Redesigning the Face of a Two-Helix Minibinder Against YtxJ

The target is the bacillithiol system redox-active protein YtxJ from Crocinitomicaceae, shown here as a chain that may be one domain of the full protein.

Target sequence: MGFFSRSAAEVFPWEALTSEAQLQDVLNNDEEVVFIFKHSTRCNISSMAKSRFEREWKTPDFPFRLLYLDLLNYRSVSGKIEELTGVQHESPQLIVVKNGTVKYHKSHNAISAQESIEAVIN

The starting binder is a 66-residue minibinder that meets the target with two helices.

Starting binder sequence: QPPYSEEELEELIEDRKEDLVSFQRVLDRLLRKERRNGSVSPEDRQWIRGLRIQIRKIKWWLRENQ

This is the structural model for those sequences.
Amino acid sequence: MGFFSRSAAEVFPWEALTSEAQLQDVLNNDEEVVFIFKHSTRCNISSMAKSRFEREWKTPDFPFRLLYLDLLNYRSVSGKIEELTGVQHESPQLIVVKNGTVKYHKSHNAISAQESIEAVIN
Amino acid sequence: QPPYSEEELEELIEDRKEDLVSFQRVLDRLLRKERRNGSVSPEDRQWIRGLRIQIRKIKWWLRENQ
């Protein structure tokens, strides 16, 4: 048992989603699967869902990006997600997009890292 | 924190009302599962506790801001 197995608790590779232009760029990306986690930093339900997602995440073999959206500071970006994907807003919520197509969306305690990855593969 | 504009406050009220409906629905589902099974997993218990806390916070906030 080495030191590196314990350091696996390092910072999770979230990329902050902070603008509508960034959103359009990532959704136009047809080479990477985009996971968008909508998160409210003052809500324990959102924090519980995010922690569960991080704990259960197993890195898939396909190229991907993991984005989080701070709903308190970027409401307009949340509205643009609903406009561009057609997925009704909920908080917390995970939306997964591949080649411009929504492959998965779930909210609250239904969010599952494993199911979201399986939805991309199948 | 500076006071919200009238428009910002209206948006927050609607967001909190939507959260309240959603969180209550999730809580009710978990409580029905508990009644059926006589117990829930430790993880489900954590969700129930968290939802009760968050629902109470939202209800209190709405009373203060409407």

The site on the target combines greasy and charged surface. Ile45, Met48 and Ala49 lie on a helix with Asn44, Arg52 and Glu56, and Arg75 is also helical. Loops supply Arg42, Cys43, His89, Glu90, Ser91, His108 and Asn109. In the starting model, the binder's helix 1 places Phe23 against target Cys43, Ile45 and His108, with Val26 also on His108. Its Asp15 pairs with target Arg75 and its Arg25 with target Glu90. From helix 2, Trp47 covers Ile45, Met48, Ala49, His108 and Asn109, Leu51 touches Ile45, Gln54 reaches Cys43, Ile45 and the backbone of Asn44, Gln46 meets Met48, and Glu43 pairs with Arg52.

The structures are computed models, and every effect on binding described here comes from a computed interface score, not from an experiment. Each variant is compared with the parent, meaning the best design up to that point; the starting binder is the first parent.

The first variant carried two helix 1 substitutions, Leu12 to Lys and Phe23 to Ala. It was a far poorer predicted binder, and the parent stayed. Leu12 had only grazed target Arg75, whereas Phe23 had covered Cys43, Ile45 and His108. The model no longer placed the binder with confidence, so no new contacts can be read. Losing a large aromatic side chain and bringing a positive charge near an arginine are both plausible causes, but the pair cannot be separated.

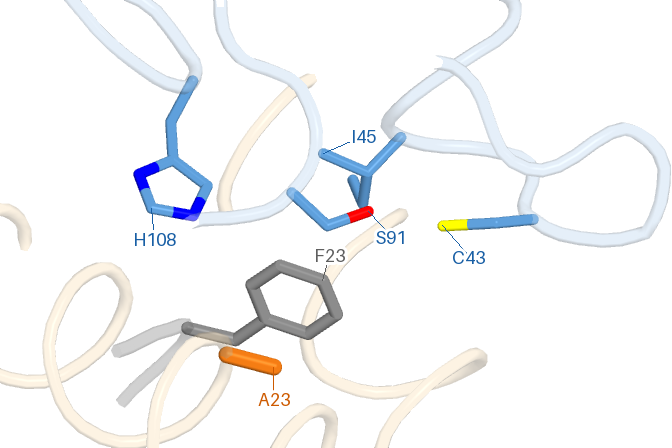
Phe23 to Ala, with the old side chain in gray, the new one in orange and target residues Cys43, Ile45, Ser91 and His108 in blue. The close-ups each come from a single predicted structure, whose polar contacts are dashed; the description keeps to bonds found in a majority of the models.

Next came Phe23 to Met on helix 1 with Trp47 to Tyr on helix 2. Binding was predicted to weaken greatly, and neither substitution was kept. In the parent, these two aromatic residues shared target Ile45 and His108, and Trp47 extended over Met48, Ala49 and Asn109. Again the model gave no dependable placement. Both replacements are smaller than the originals, so reduced greasy coverage is a reasonable inference, though not one that can be assigned to either position.

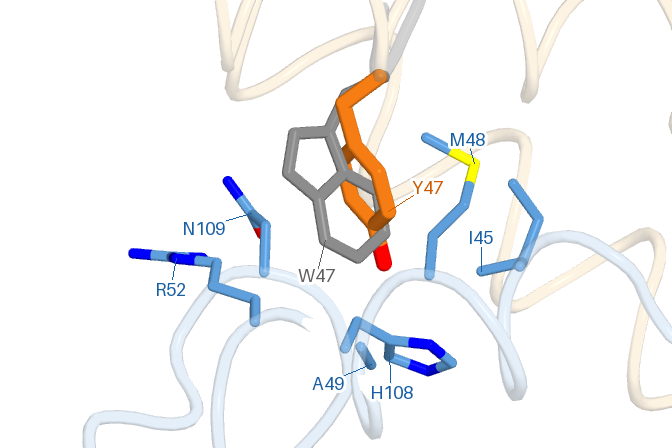
Trp47 to Tyr, shown with target residues Ile45, Met48, Ala49, Arg52, His108 and Asn109.

A single substitution on helix 1, Asp28 to Arg, left predicted binding essentially unchanged, and the parent was retained. Neither the aspartate nor the arginine held a steady contact with the target. That probably explains why even a full reversal of charge mattered so little here.

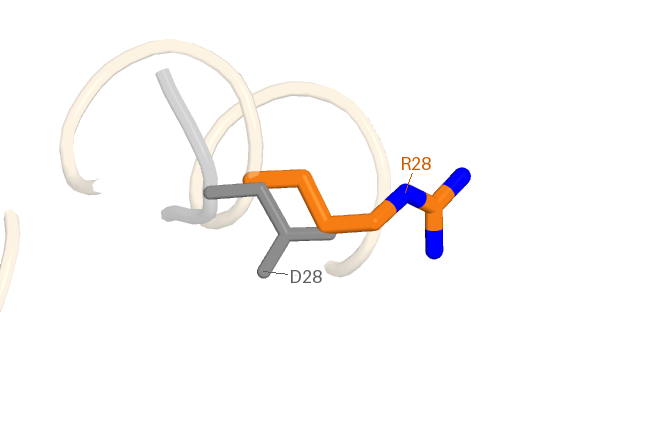
Asp28 to Arg, where no target residue is close enough to be drawn.

Phe23 to Met was then combined with Arg25 to His, also on helix 1. This variant was predicted to bind far more weakly than the parent, which remained in place. Arg25 had formed a salt bridge with target Glu90, beside the greasy contacts of Phe23. No trustworthy arrangement emerged from the model. Histidine carries a positive charge less reliably than arginine, so a weakened pairing with Glu90 may have added to the change at Phe23, but the two effects are not separated.

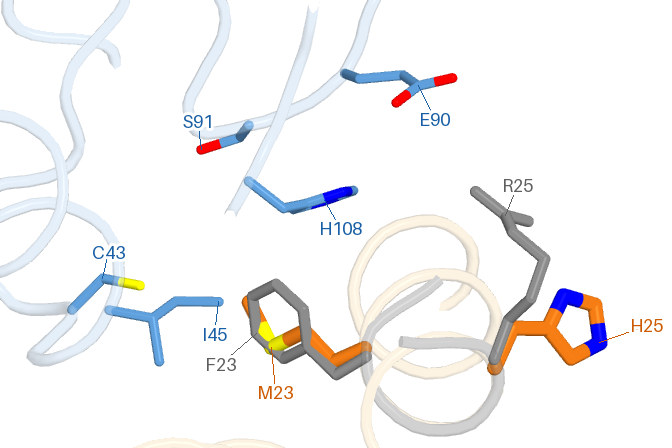
Phe23 to Met and Arg25 to His, with target residues Cys43, Ile45, Glu90, Ser91 and His108.

The following variant joined Asp15 to Glu on helix 1 with Gln46 to Glu on helix 2. Its predicted binding was about level with the parent's, so neither substitution was carried forward. Glu15 kept the salt bridge to target Arg75, as might be expected when one acid replaces another. Glu46 had only a slight contact with target Met48, where Gln46 had rested more fully, and that loss had no clear predicted cost in this pair.

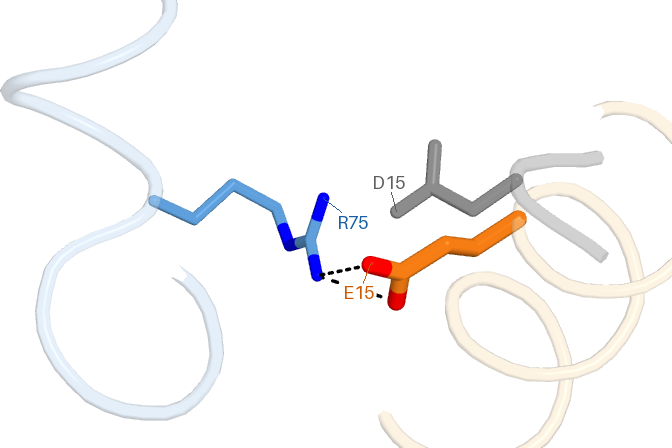
Asp15 to Glu, shown with target residue Arg75.

Glu18 to Gln on helix 1 and Leu51 to Phe on helix 2 were introduced together. The variant was a better predicted binder and became the new parent, with both substitutions carried forward. Residue 18 had no steady target contact before or after. Phe51 stayed on target Ile45, as Leu51 had, while Trp47 lost its contact with His108. The larger, aromatic side chain at 51 may suit this greasy patch better, but the contacts do not prove it, and residue 18 was not tested separately.

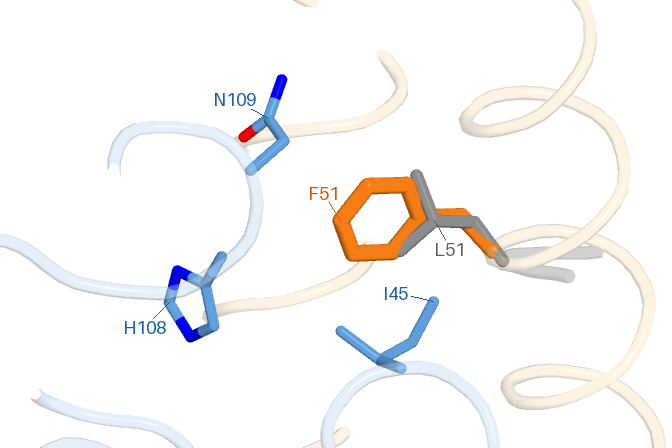
Leu51 to Phe, shown with target residues Ile45, His108 and Asn109.

On helix 2, Glu43 to Val was tried alone. The predicted change was negligible, and Glu43 stayed in the parent. Glutamate had lain along target Arg52 and formed a salt bridge with it; valine, which has no charge, held no steady contact. The model therefore suggests that this exposed ion pair contributes little on balance.

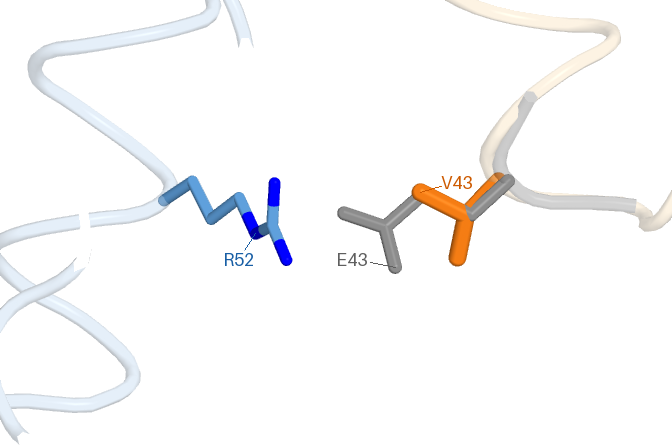
Glu43 to Val, shown with target residue Arg52.

Val26 to His on helix 1 was paired with Phe51 to Val on helix 2. Predicted binding fell drastically, and the parent was unchanged. Val26 had touched target His108, and Phe51 had covered Ile45. The model lost confidence in how the partners fit together, leaving no new contacts to interpret. Shrinking the aromatic residue at 51 is one likely contributor, but the histidine at 26 could equally be involved.

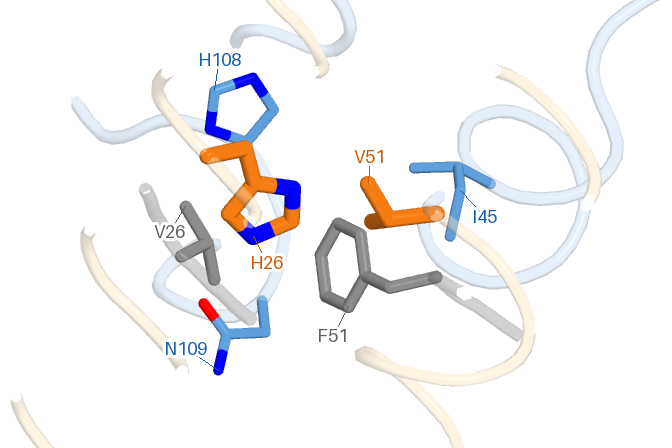
Val26 to His and Phe51 to Val, with target residues Ile45, His108 and Asn109.

Another pair placed Ser at position 26 in helix 1 and Glu at position 54 in helix 2, replacing Val26 and Gln54. It was predicted to strengthen binding, and both substitutions entered the new parent. Ser26 formed a hydrogen bond with target His108 in place of valine's greasy contact. Glu54 kept its hydrogen bond to the backbone of Asn44 and its contacts with Cys43 and Ile45. Ser22 now touched Glu90, and both Trp47 and Phe51 reached His108, while Tyr4 lost a hydrogen bond to Arg42 and Glu43 lost some contact with Arg52. A small polar group beside a polar histidine is a sensible match, though the credit cannot be divided between the two changes.

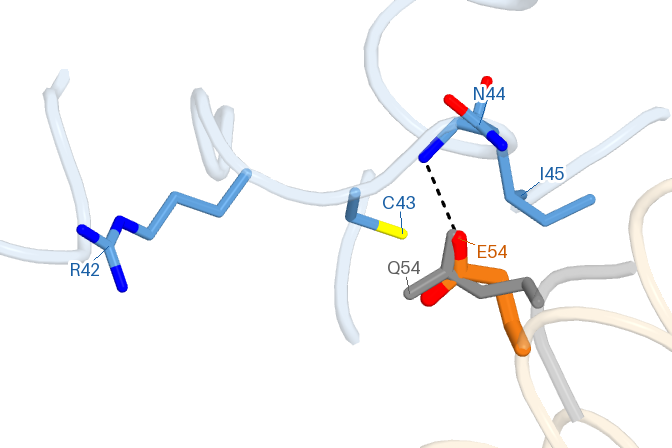
Gln54 to Glu, shown with target residues Arg42, Cys43, Asn44 and Ile45.

Phe23 to His, tested by itself, was a poorer predicted binder than the parent, so Phe23 remained. The histidine still met target His108 but gave up Cys43 and Ile45, even as Gln46 gained contact with Met48. Histidine is aromatic but smaller and more polar than phenylalanine, which probably makes it a weaker partner for the greasy part of this site.

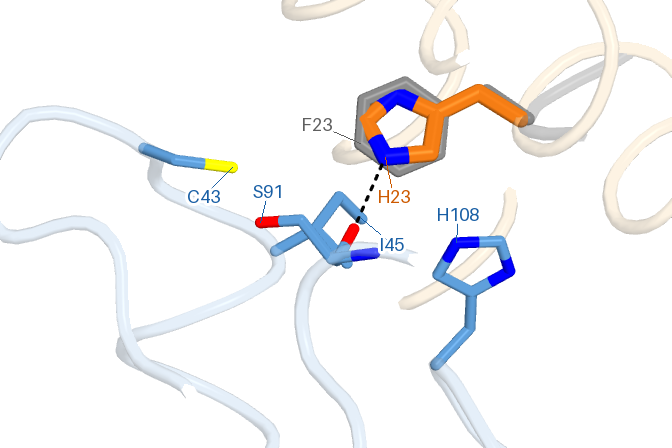
Phe23 to His, shown with target residues Cys43, Ile45, Ser91 and His108.

With Asp15 to Ser on helix 1, predicted binding was nearly the same as before, and the parent kept its aspartate. Serine has no charge, and the salt bridge to target Arg75 disappeared. Elsewhere, Arg16 came near the like-charged Arg42, and Glu54 gained a hydrogen bond to Asn44. The pairing made by Asp15 seems, in this model, to be one the interface can do without.

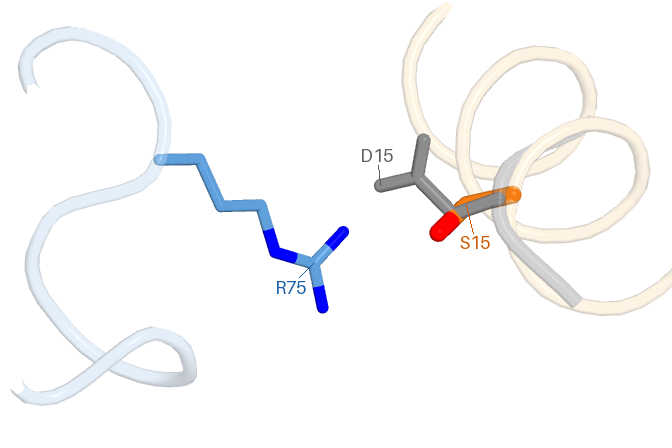
Asp15 to Ser, shown with target residue Arg75.

Leu30 to Lys on helix 1 and Lys57 to Asp on helix 2 formed the next variant. It was predicted to be a much weaker binder, and neither substitution was adopted. Residue 30 made only a slight contact with target Asn109 before and after, while residue 57 lost a slight contact with Arg42. Ser22 even gained a hydrogen bond to His108, and Gln46 a contact with Met48. These contacts do not account for so large a drop.

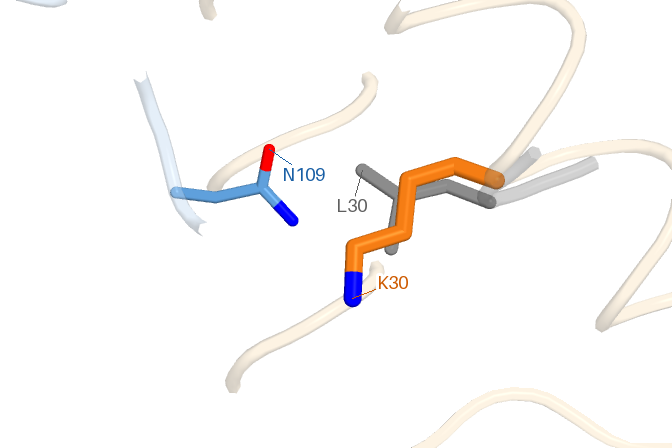
Leu30 to Lys, shown with target residue Asn109.

Ile53 to His, a single substitution on helix 2, made no appreciable difference to predicted binding, and the parent stood. Ile53 had only brushed target Asn44, and His53 held no steady contact, while Gln46 gained one with Met48. A residue this marginal to the interface can plausibly change character without much effect.

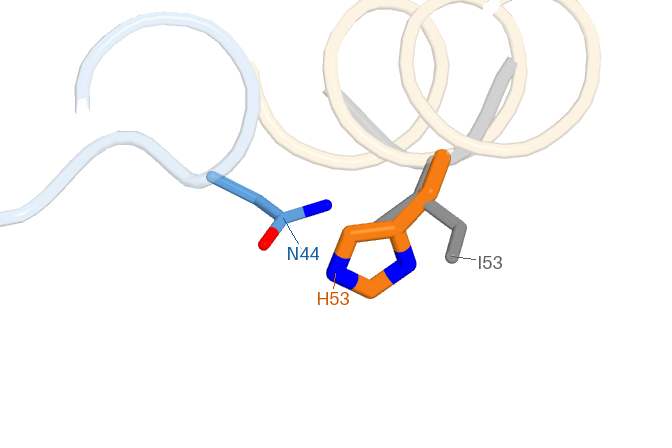
Ile53 to His, shown with target residue Asn44.

Gln18 to Ser on helix 1 accompanied Phe51 to Leu on helix 2. The variant was predicted to bind less well than the parent, which was kept. Leu51 retained target Ile45 but not His108 or Asn109, and Phe23 lost contact with Cys43. Residue 18 made only a fleeting contact, with His89 before and Gln88 after. The smaller, non-aromatic side chain at 51 offers a likely explanation, although the serine was changed alongside it.

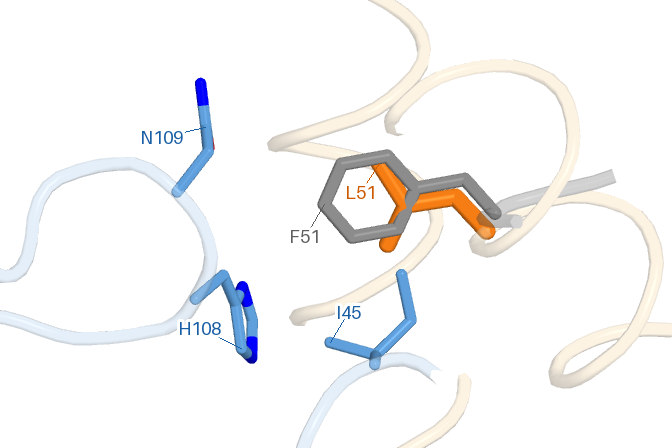
Phe51 to Leu, shown with target residues Ile45, His108 and Asn109.

Leu30 to Lys returned, this time with Lys57 to Arg. Predicted binding was weaker, though not by as much as when aspartate stood at 57, and the parent was again retained. Lys30 still only grazed target Asn109, and residue 57 shifted its light contact from Arg42 to Asn44. Arginine preserves the positive charge at 57, which may explain the smaller loss, but the contacts do not show why the pair fell short.

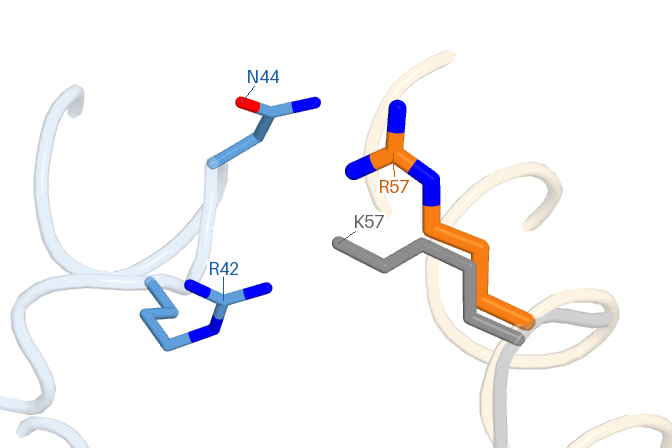
Lys57 to Arg, shown with target residues Arg42 and Asn44.

Two helix 1 substitutions, Glu11 to Arg and Leu30 to Tyr, gave a far poorer predicted binder, and the parent did not change. Tyr30 gained a hydrogen bond and closer contact with target Asn109. Against this, Glu11 had paired with Arg75 through a salt bridge and a backbone hydrogen bond, and Arg11 kept neither. Ser22 also lost Glu90. Replacing an acid with a base opposite an arginine is a likely source of harm, though the tyrosine may share in it.

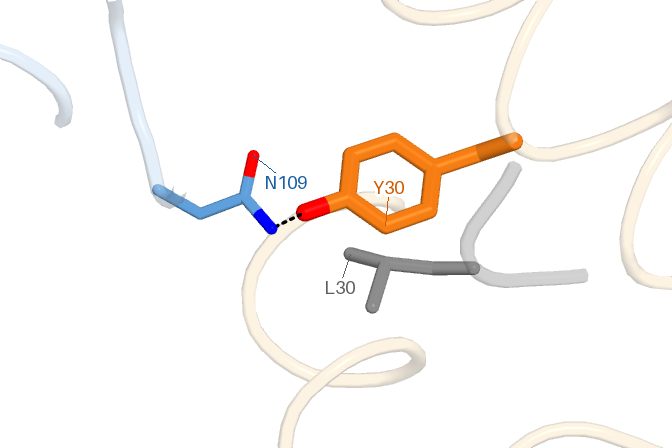
Leu30 to Tyr, shown with target residue Asn109.

Ser22 to Asp on helix 1 and Glu43 to Gln on helix 2 together left the predicted binding roughly where it was, and neither replaced the parent's residue. Asp22 still touched target Glu90, now with like charges close together. Gln43 lay against Arg52 but, being uncharged, no longer formed the salt bridge. Neither electrical change appears to weigh heavily here, unless the two masked each other.

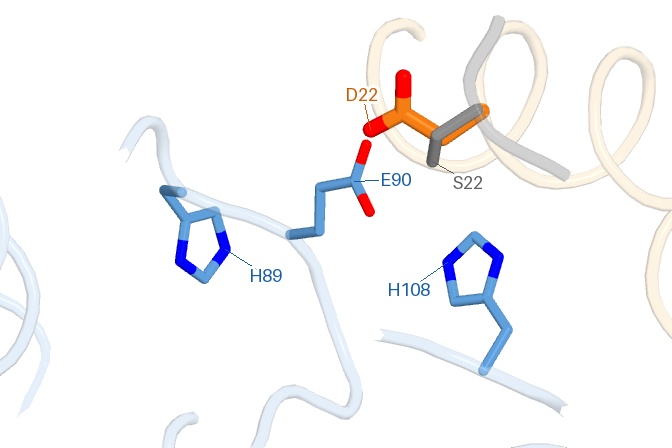
Ser22 to Asp, shown with target residues His89, Glu90 and His108.

Ser26 to Ala and Leu30 to Phe, both on helix 1, were predicted to reduce binding severely, so the parent kept Ser26 and Leu30. Ala26 could not make the side-chain hydrogen bond to target His108 and only skimmed it. Phe30 gained contact with Asn109, and Glu54 with Asn44, but Ser22 lost Glu90. The missing polar group at 26 may be part of the reason, yet it cannot be separated from the change at 30.

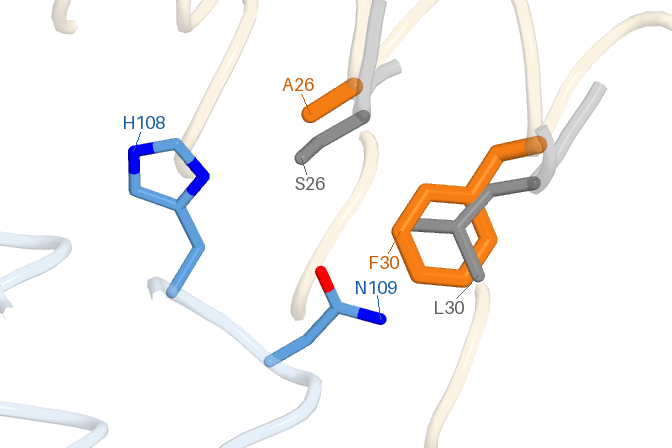
Ser26 to Ala and Leu30 to Phe, with target residues His108 and Asn109.

Leu12 to Glu on helix 1 was made alone. It was a better predicted binder than the parent and took its place. Leu12 had scarcely met target Arg75, whereas Glu12 formed salt bridges with both Arg42 and Arg75. Arg16 now lay against Arg42 despite their like charges, and Glu43 regained contact with Arg52. An acid facing two arginines is a straightforward charge match, and here the predicted gain belongs to a single substitution.

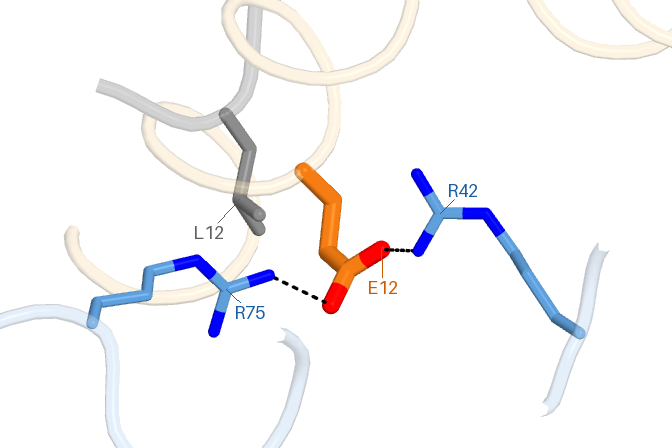
Leu12 to Glu, shown with target residues Arg42 and Arg75.

That variant is the best design overall, and it is predicted to bind far better than the starting binder. It carries five substitutions: Leu12 to Glu, Glu18 to Gln, Val26 to Ser, Leu51 to Phe and Gln54 to Glu.

Final binder sequence: QPPYSEEELEEEIEDRKQDLVSFQRSLDRLLRKERRNGSVSPEDRQWIRGFRIEIRKIKWWLRENQ

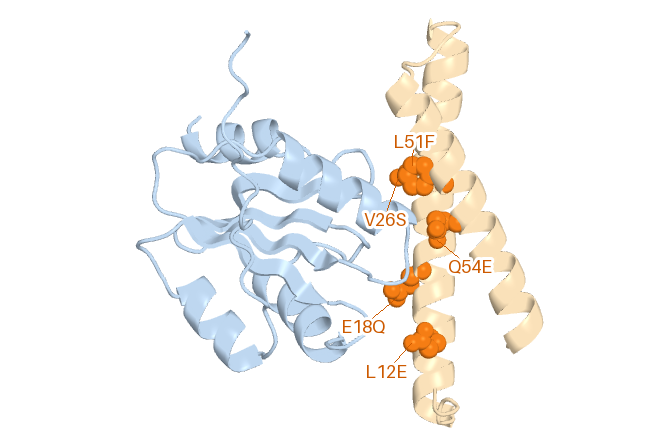
The whole final complex, with the target in pale blue, the binder in pale orange and the side chains that differ from the start as orange spheres.

Taken together, the predictions favor a binder with a greasy aromatic center and an acidic edge. At the center, Phe23, Trp47 and Phe51 cover target Ile45 and His108, with Phe23 also on Cys43 and Trp47 on Met48 and Ala49. Position 23 has the clearest support: histidine alone was predicted to weaken binding, and alanine and methionine appeared only in variants that fared much worse. Phenylalanine is favored at 51 over leucine or valine, though other residues always changed with it. Trp47 is best kept, on the thinner evidence of one paired test.

At the edge, the predictions favor acids facing target Arg42 and Arg75. Glu12 is the best supported, having been tested alone. Glu11 also appears worth keeping, and basic residues at 11 or 12 look unwise, although both were tried only alongside other changes. Not every ion pair matters equally: losing the one at Asp15 or Glu43 made little predicted difference.

Near His108, a small polar serine at 26 looks suitable, and at 54 a glutamate that bonds to the backbone of Asn44 does too; these arrived together, so their shares are unknown. Arg25, opposite Glu90, is best left alone until it is tested separately. Leu30 also deserves caution, since lysine, tyrosine and phenylalanine there all featured in poorer predicted binders, even when contact with Asn109 increased. Positions 28 and 53 tolerated single changes and offer more freedom. The broader lesson is that added contacts alone do not ensure a better prediction: what the side chain brings, and what it replaces, matter as well.